# Shaping a minibinder against TonB

The starting design is a 94-residue minibinder that lays its strands against the target, TonB from Mucilaginibacter, while a loop reaches a neighboring target helix. All structures and binding outcomes here are computed, not measured.

Target sequence: MKRILSAAMFIMGALATKAQTTDTTKAKDPVFTSVEQVPVFPGGLQKLAILIHENFKYPKGDTIEGRVYVVFVVEKDGSLSDLKIAKSLSKATDTEALRLIKMTSPWQPGMRGGQPVRVQYALPINFKRSH

Starting binder: ETSKGTITVEVEKRKGYREEFVLVFFDLDPNDKDVAVLDADPKIKGNKYKVEANVSGLPAGDYLVQVIYEYAEDDDDDDVDFFDALFFFIRLEQ

Here is the predicted structure of the unmutated complex.
Amino acid sequence: MKRILSAAMFIMGALATKAQTTDTTKAKDPVFTSVEQVPVFPGGLQKLAILIHENFKYPKGDTIEGRVYVVFVVEKDGSLSDLKIAKSLSKATDTEALRLIKMTSPWQPGMRGGQPVRVQYALPINFKRSH
Amino acid sequence: ETSKGTITVEVEKRKGYREEFVLVFFDLDPNDKDVAVLDADPKIKGNKYKVEANVSGLPAGDYLVQVIYEYAEDDDDDDVDFFDALFFFIRLEQ
């Protein structure tokens, strides 16, 4: 299934498709200026959304609503690392968001030059009481 | 020194978009791994959303940007929070 929105809509988007993150080692790794392929959850983002929805557990006794943004690294082998909260709601919601993201491993890694590379990724987890 | 101004991204309008757009900025010249999450203000222009984000306050430098936008697949599917993501590079100046 193809989810490509019009590339003609992004003047900066065309330039941005070539971005990569590098390892944090002391060795001088080049800063990647492009990403040929971003990380992919197997089955695509629609399947990912359904998986999150089906496993979602609203924290008991918490009434706060909003979105938690979790950031992480998709490693070269598709495992997830460096999970952290980029935008928090509450401790309980943040804990649930991290649980949900961890269960999505593994992903298909990002690619550059035919090689897997480490790429950062962000996911929203929406906490709504009327679920 | 921080960046100034706004950036604009155009996204094809899709039925069911919730018009709550977020841009996540990953700094490519690694420091202590701060990540900026900025709300964006969409405007409808024909068959597109014109999405603006205020980047005045981000350090100058190179960024990987992820645009996140949510939608419902169908009127009866609003229980599931579907989303799309797009990635691009930007260099923020002064």

Each mutant changes binder residues in the parent sequence, the best design up to that point.

## The strands and adjoining loop

Would Lys48Arg, Phe87Tyr and Phe89Met tighten or loosen the grip on TonB?

Prediction: Loosen it. Tyr87 still rests on the target's Val38 and Tyr121, and position 48 makes no steady contact. Met89 keeps the target's Thr33 but loses Phe32 and Ser34. That loss may matter, though the changes are not tested separately.

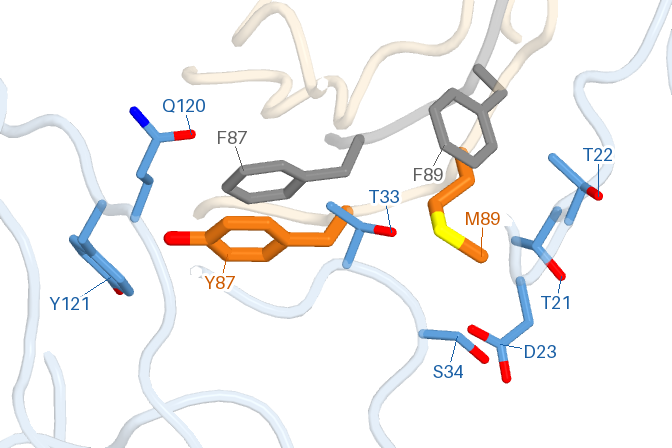
Phe89Met and Phe87Tyr near the target's Thr33, Ser34 and Tyr121, with old side chains gray, new ones orange and target residues blue. Throughout, dashed lines are the polar contacts of just the one model drawn; some don't hold up in repeat predictions, and the text doesn't count them.

Is the Phe26Tyr, Asp84Lys, Ile90Tyr mutant an improvement over the parent sequence?

Prediction: No, a large step backward, with no reliable bound structure. Of these binder residues, only Phe26 has substantial contacts, nestling against the target's Val71, Gln120, Tyr121 and Ala122. An added hydroxyl may fit poorly there.

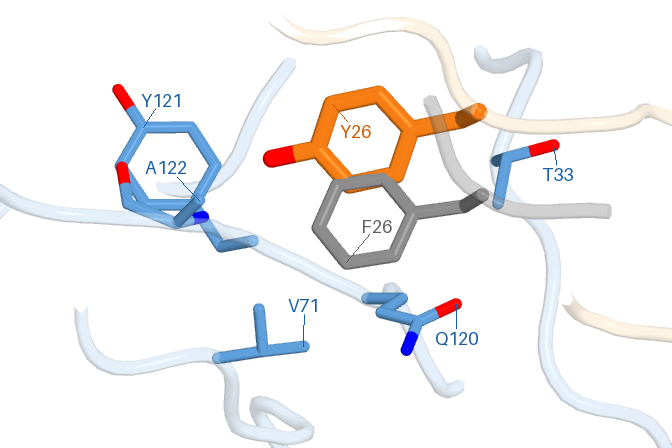
Phe26Tyr beside the target's Val71, Gln120, Tyr121 and Ala122.

Are Glu10Asp, Val22Met and Leu64Ala likely to reinforce the interaction?

Prediction: No, they likely undermine it. Met22 lies on the target's Tyr69, as valine does. The shorter Asp10 and Ala64 give up faint contacts, with the target's Met9 and Phe10 and its Val119 and Gln120 respectively. The binder shifts, and no single cause stands out.

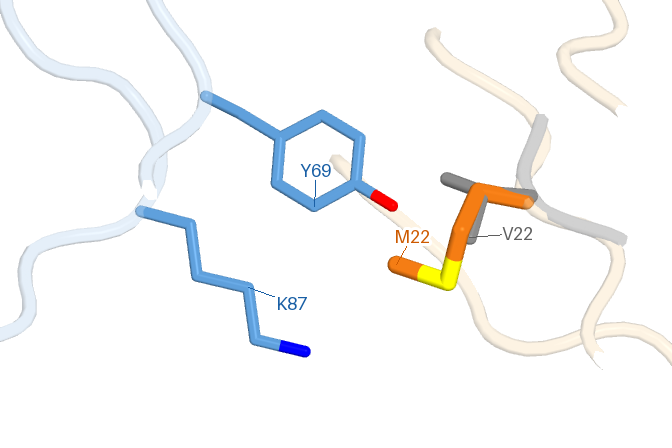
Val22Met near the target's Tyr69 and Lys87, with the old binder laid onto the new pose.

Statement: Tyr17Lys, Tyr71Phe and Phe82Arg are expected to impair recognition of TonB. True?

Prediction: True. Without its hydroxyl, binder position 71 loses a hydrogen bond to the target's Gln46. Arg82 still reaches Gln46 but leaves the helix's Ala49 and Ile50, nonpolar residues that probably suit a ring better than a charge. Position 17 stays off the interface.

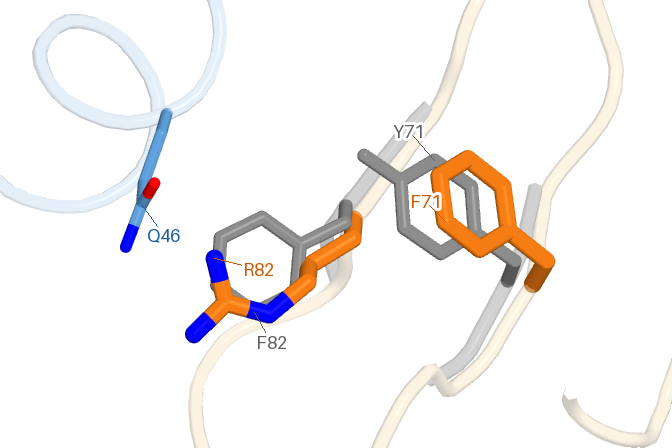
Phe82Arg and Tyr71Phe near the target's Gln46, with the old binder superimposed on the new pose.

Would Val22Asn, Phe26Leu and Asp84Asn leave the binder holding TonB any differently?

Prediction: Yes, far more weakly, and no convincing pose emerges. Asn22 puts a polar group where valine meets the target's Tyr69, and Leu26 removes the ring covering the target's Val71 and Ala122. Either could be costly, while the binder's Asp84 only grazes the target's Leu45.

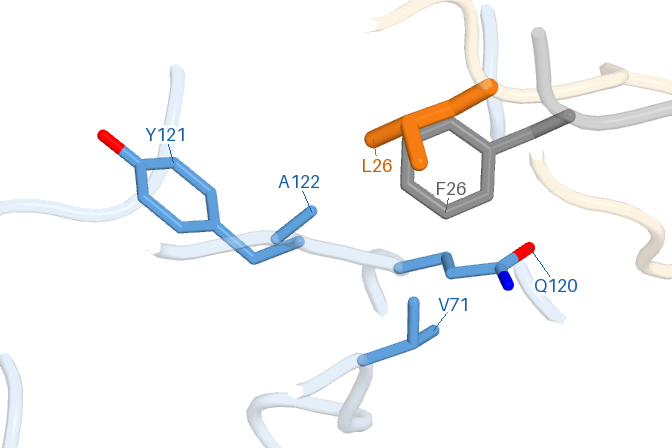
Phe26Leu beside the target's Val71, Tyr121 and Ala122.

Would Glu1Met and Leu64Phe strengthen or weaken the hold on TonB?

Prediction: Strengthen it, and both changes enter the parent sequence. Leu64 merely brushes the target's Val119 and Gln120, whereas Phe64 settles against its Val35 and Val119. The larger ring plausibly fills unused nonpolar space. Position 1 has no steady contact either way.

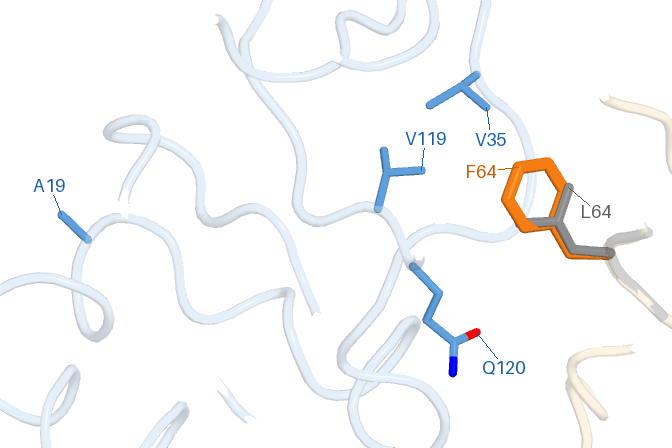
Leu64Phe with the target's Val35, Val119 and Gln120.

## The helix face and central strands

Does the Phe83Trp, Asp84Glu mutant improve on the parent sequence?

Prediction: No, it is a step backward. Trp83 keeps phenylalanine's contacts with the target's Leu45, Leu123 and Pro124 and adds Leu48, Ala49 and Ile52. Position 84 still just grazes Leu45. The binder shifts, perhaps to accommodate the bulk, so touching more residues need not mean a better fit.

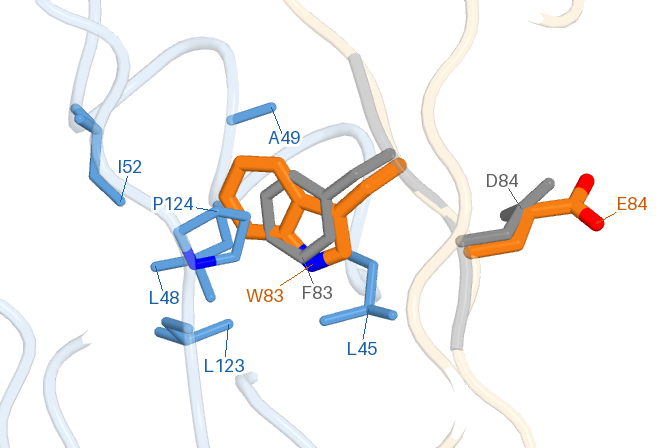
Phe83Trp and Asp84Glu near the target's Leu45, Ile52 and Pro124, with the old binder overlaid on the new pose.

Is the interaction likely to be reinforced by Phe82Lys and Phe89Pro?

Prediction: No, it is likely undermined severely. Lys82 leaves the target's Ala49 and Ile50 and scarcely reaches Gln46, which also loses its hydrogen bond from the binder's Tyr71. Pro89 gives up the target's Thr33 and Val35, and proline, lacking a backbone NH, may also disturb the binder's strand.

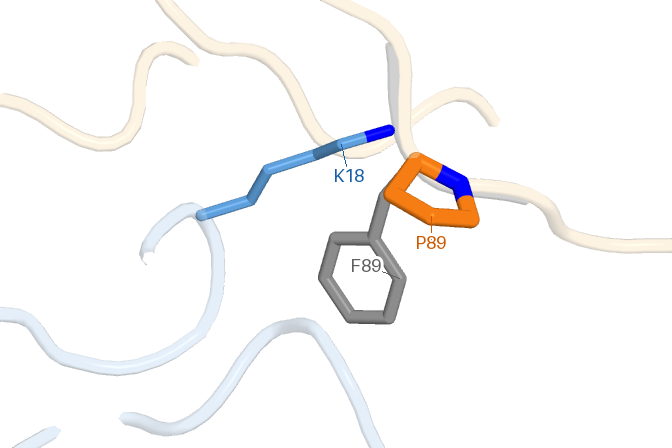
Phe89Pro and the target's Lys18, with the old binder laid onto the new pose.

Statement: Phe26Tyr, Val80Lys and Phe87Ile are expected to impair recognition. True?

Prediction: True, and greatly, leaving no dependable model of the complex. The changes disturb the binder's packing against the target's Val71 (Phe26), Ala49, Ile50 and His53 (Val80), and Val38 and Tyr121 (Phe87). The return of Phe26Tyr makes it a suspect, without isolating it.

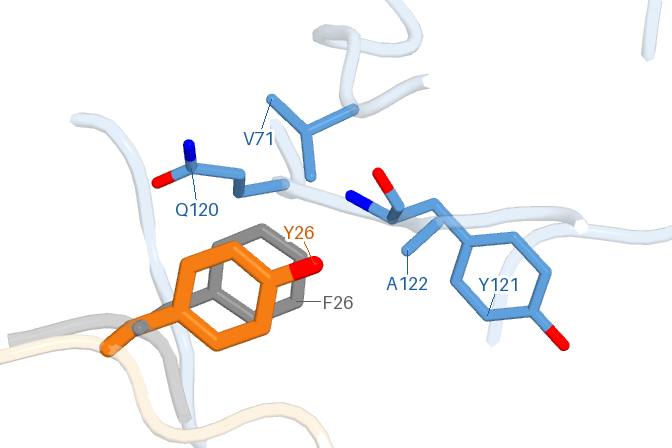
Phe26Tyr with the target's Val71, Gln120, Tyr121 and Ala122.

Would Phe26Gln, Glu70Met and Phe83Trp alter how strongly the binder holds TonB?

Prediction: Yes, it binds much more weakly. Gln26 retains the target's Gln120 but loses Val71 and Tyr121. Met70 forfeits a salt bridge to the target's Arg67, while packing against it and Pro124. Trp83 holds only the target's Leu45, and the binder's Val80 slips off the target's Ile50. Such widespread loss of nonpolar packing probably explains the drop.

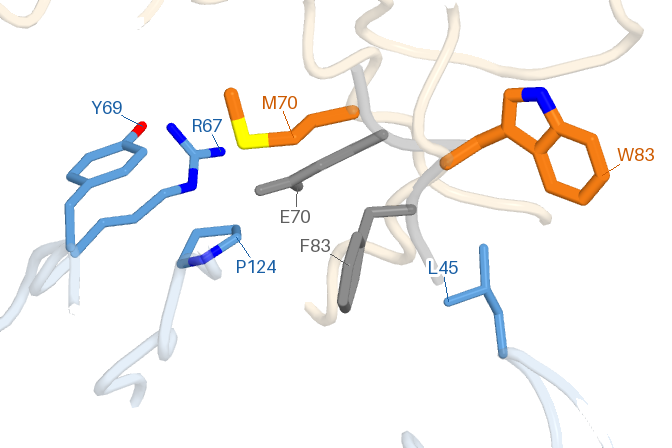
Phe83Trp and Glu70Met near the target's Leu45, Arg67 and Pro124, with the old binder superimposed on the new pose.

## Around the target's Arg67 and the rim

Would Glu20Ala and Val37Ile tighten or loosen the grip?

Prediction: Neither, likely, so the parent sequence stays. Ala20 loses the salt bridge to the target's Arg67, and Ile37 keeps the target's Tyr69 and Ala86 but not Lys87. The binder's Arg18 also moves away from the target's like-charged Lys128, which may offset those losses.

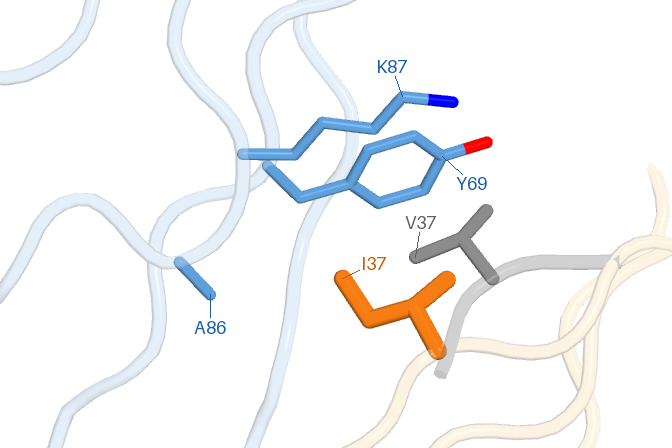
Val37Ile beside the target's Tyr69, Ala86 and Lys87.

Is the Glu70Phe, Phe89Asn mutant an improvement over the parent sequence?

Prediction: Yes, and both changes are carried forward. Phe70 lies against the target's Arg67 and Pro124, and the binder's Asp81 takes over the salt bridge that Glu70 gives up. Asn89 keeps the target's Thr33 but loses Val35. Hydrogen bonds to the target's Gln46 and Asn126 disappear. Adding a ring while preserving charge pairing may outweigh this, although methionine makes similar contacts in a much poorer mutant.

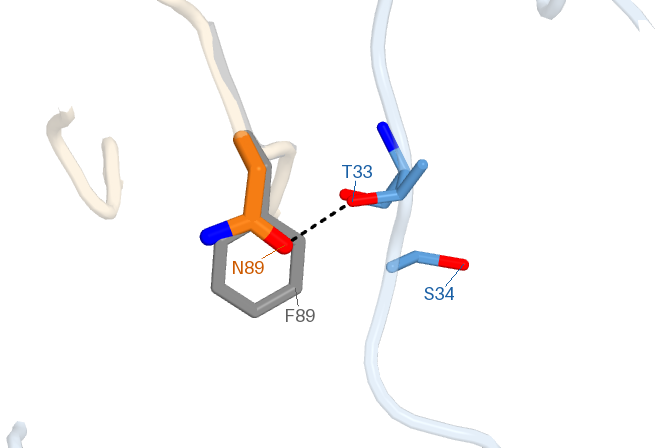
Phe89Asn near the target's Thr33 and Ser34, with the old binder overlaid on the new pose.

Are Lys33Asp, Asp75Gly and Ala85Val likely to reinforce the interaction?

Prediction: No, they likely leave it as is and are not kept. Where Lys33 hardly meets the target's Lys84, Asp33 forms a salt bridge and a backbone hydrogen bond. Val85 gains firmer contact with the target's Leu45, but the binder's Gln66 leaves the target's Tyr121. Position 75 has no steady contact. Gains and losses may cancel.

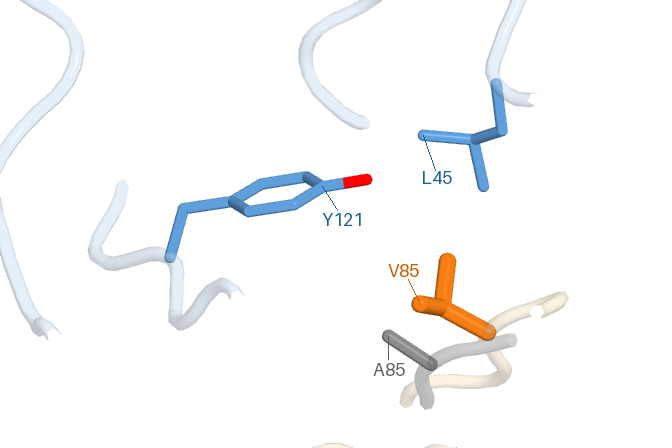
Ala85Val with the target's Leu45 and Tyr121.

Statement: Glu12Pro and Lys48Phe are expected to impair recognition. True?

Prediction: Not true; recognition stays steady, and the parent sequence stands. Neither position has a lasting target contact before or after. A backbone hydrogen bond appears between the binder's Lys33 and the target's Lys84, with no evident benefit.

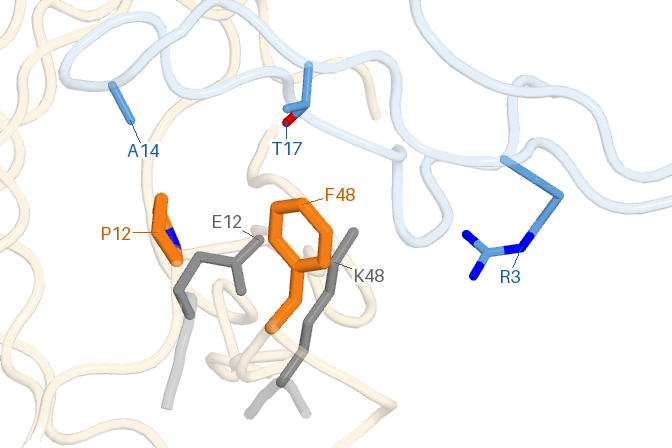
Glu12Pro and Lys48Phe with the target's Arg3, Ala14 and Thr17.

## The loop against the helix

Would Val80Tyr and Ala85Val leave the binder holding TonB any differently?

Prediction: No, essentially no differently, so this mutant is set aside. Tyr80 keeps the target's Ile50 and His53 but loses Ala49, while Val85 presses on Leu45. The binder's Phe70 gains the target's Tyr69, and Tyr71 regains its bond to the target's Gln46. The binder's Gln66 again leaves the target's Tyr121, and the trade appears even.

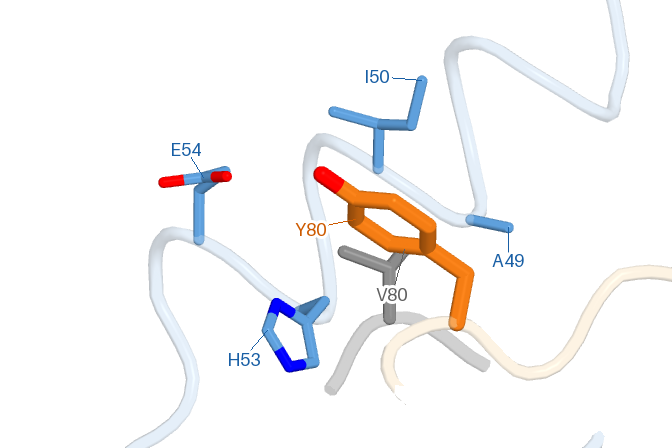
Val80Tyr beside the target's Ala49, Ile50, His53 and Glu54.

Would Val80Tyr, Leu86Tyr and Gln94Asn tighten or loosen the grip?

Prediction: Tighten it, and all three are kept. Tyr80 again rests on the target's Ile50 and His53, with the same gains at the binder's Phe70 and Tyr71. The binder's Lys33 forms its backbone bond to the target's Lys84, and Arg18 moves clear of the target's like-charged Arg67. Positions 86 and 94 make no steady contact, so the contacts do not clearly explain the advantage over the previous mutant.

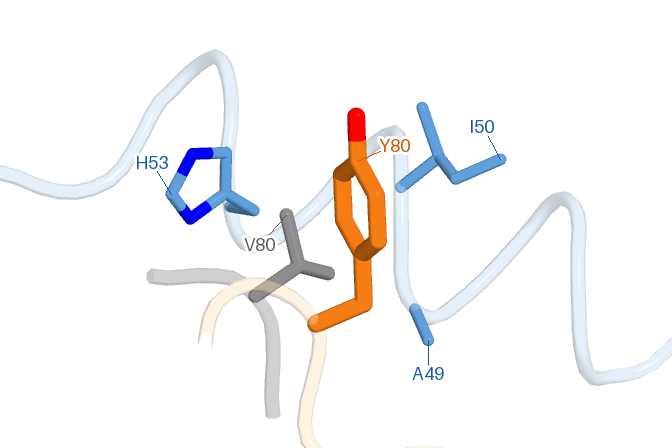
Val80Tyr with the target's Ala49, Ile50 and His53.

## The whole interface

The best design carries Glu1Met, Leu64Phe, Glu70Phe, Val80Tyr, Leu86Tyr, Phe89Asn and Gln94Asn. It is predicted to bind far better than the start, with a confidently modelled interface.

Final binder: MTSKGTITVEVEKRKGYREEFVLVFFDLDPNDKDVAVLDADPKIKGNKYKVEANVSGLPAGDYFVQVIYFYAEDDDDDDYDFFDAYFFNIRLEN

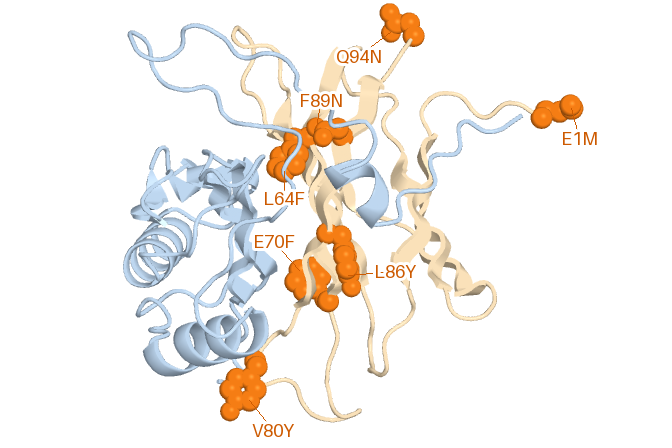
The final complex, with the target pale blue, the binder pale orange and side chains that differ from the start as orange spheres.

The predictions favor aromatic coverage of TonB's nonpolar surfaces. On the target's strands, binder Phe26 covers Val71 and Tyr121, Phe64 covers Val119, Phe70 spans Arg67, Tyr69 and Pro124, and Phe87 meets Val38 and Tyr121. On its helix, binder Phe82 covers Ala49 and Ile50, Phe83 bridges Leu45 to Leu123 and Pro124, and position 80 accepts valine or tyrosine against Ile50 and His53.

Polar contacts complete the modelled fit. Binder Glu20 and Asp81 pair with the target's Arg67, while Gln66 and Asn89 hydrogen-bond to the target's backbone at Ala122 and Thr33.

The predictions argue against replacing binder Phe26, enlarging Phe83 to tryptophan, placing positive charge at 80 or 82, or putting proline at 89. Each of these appears only alongside other changes, so its individual cost remains an inference.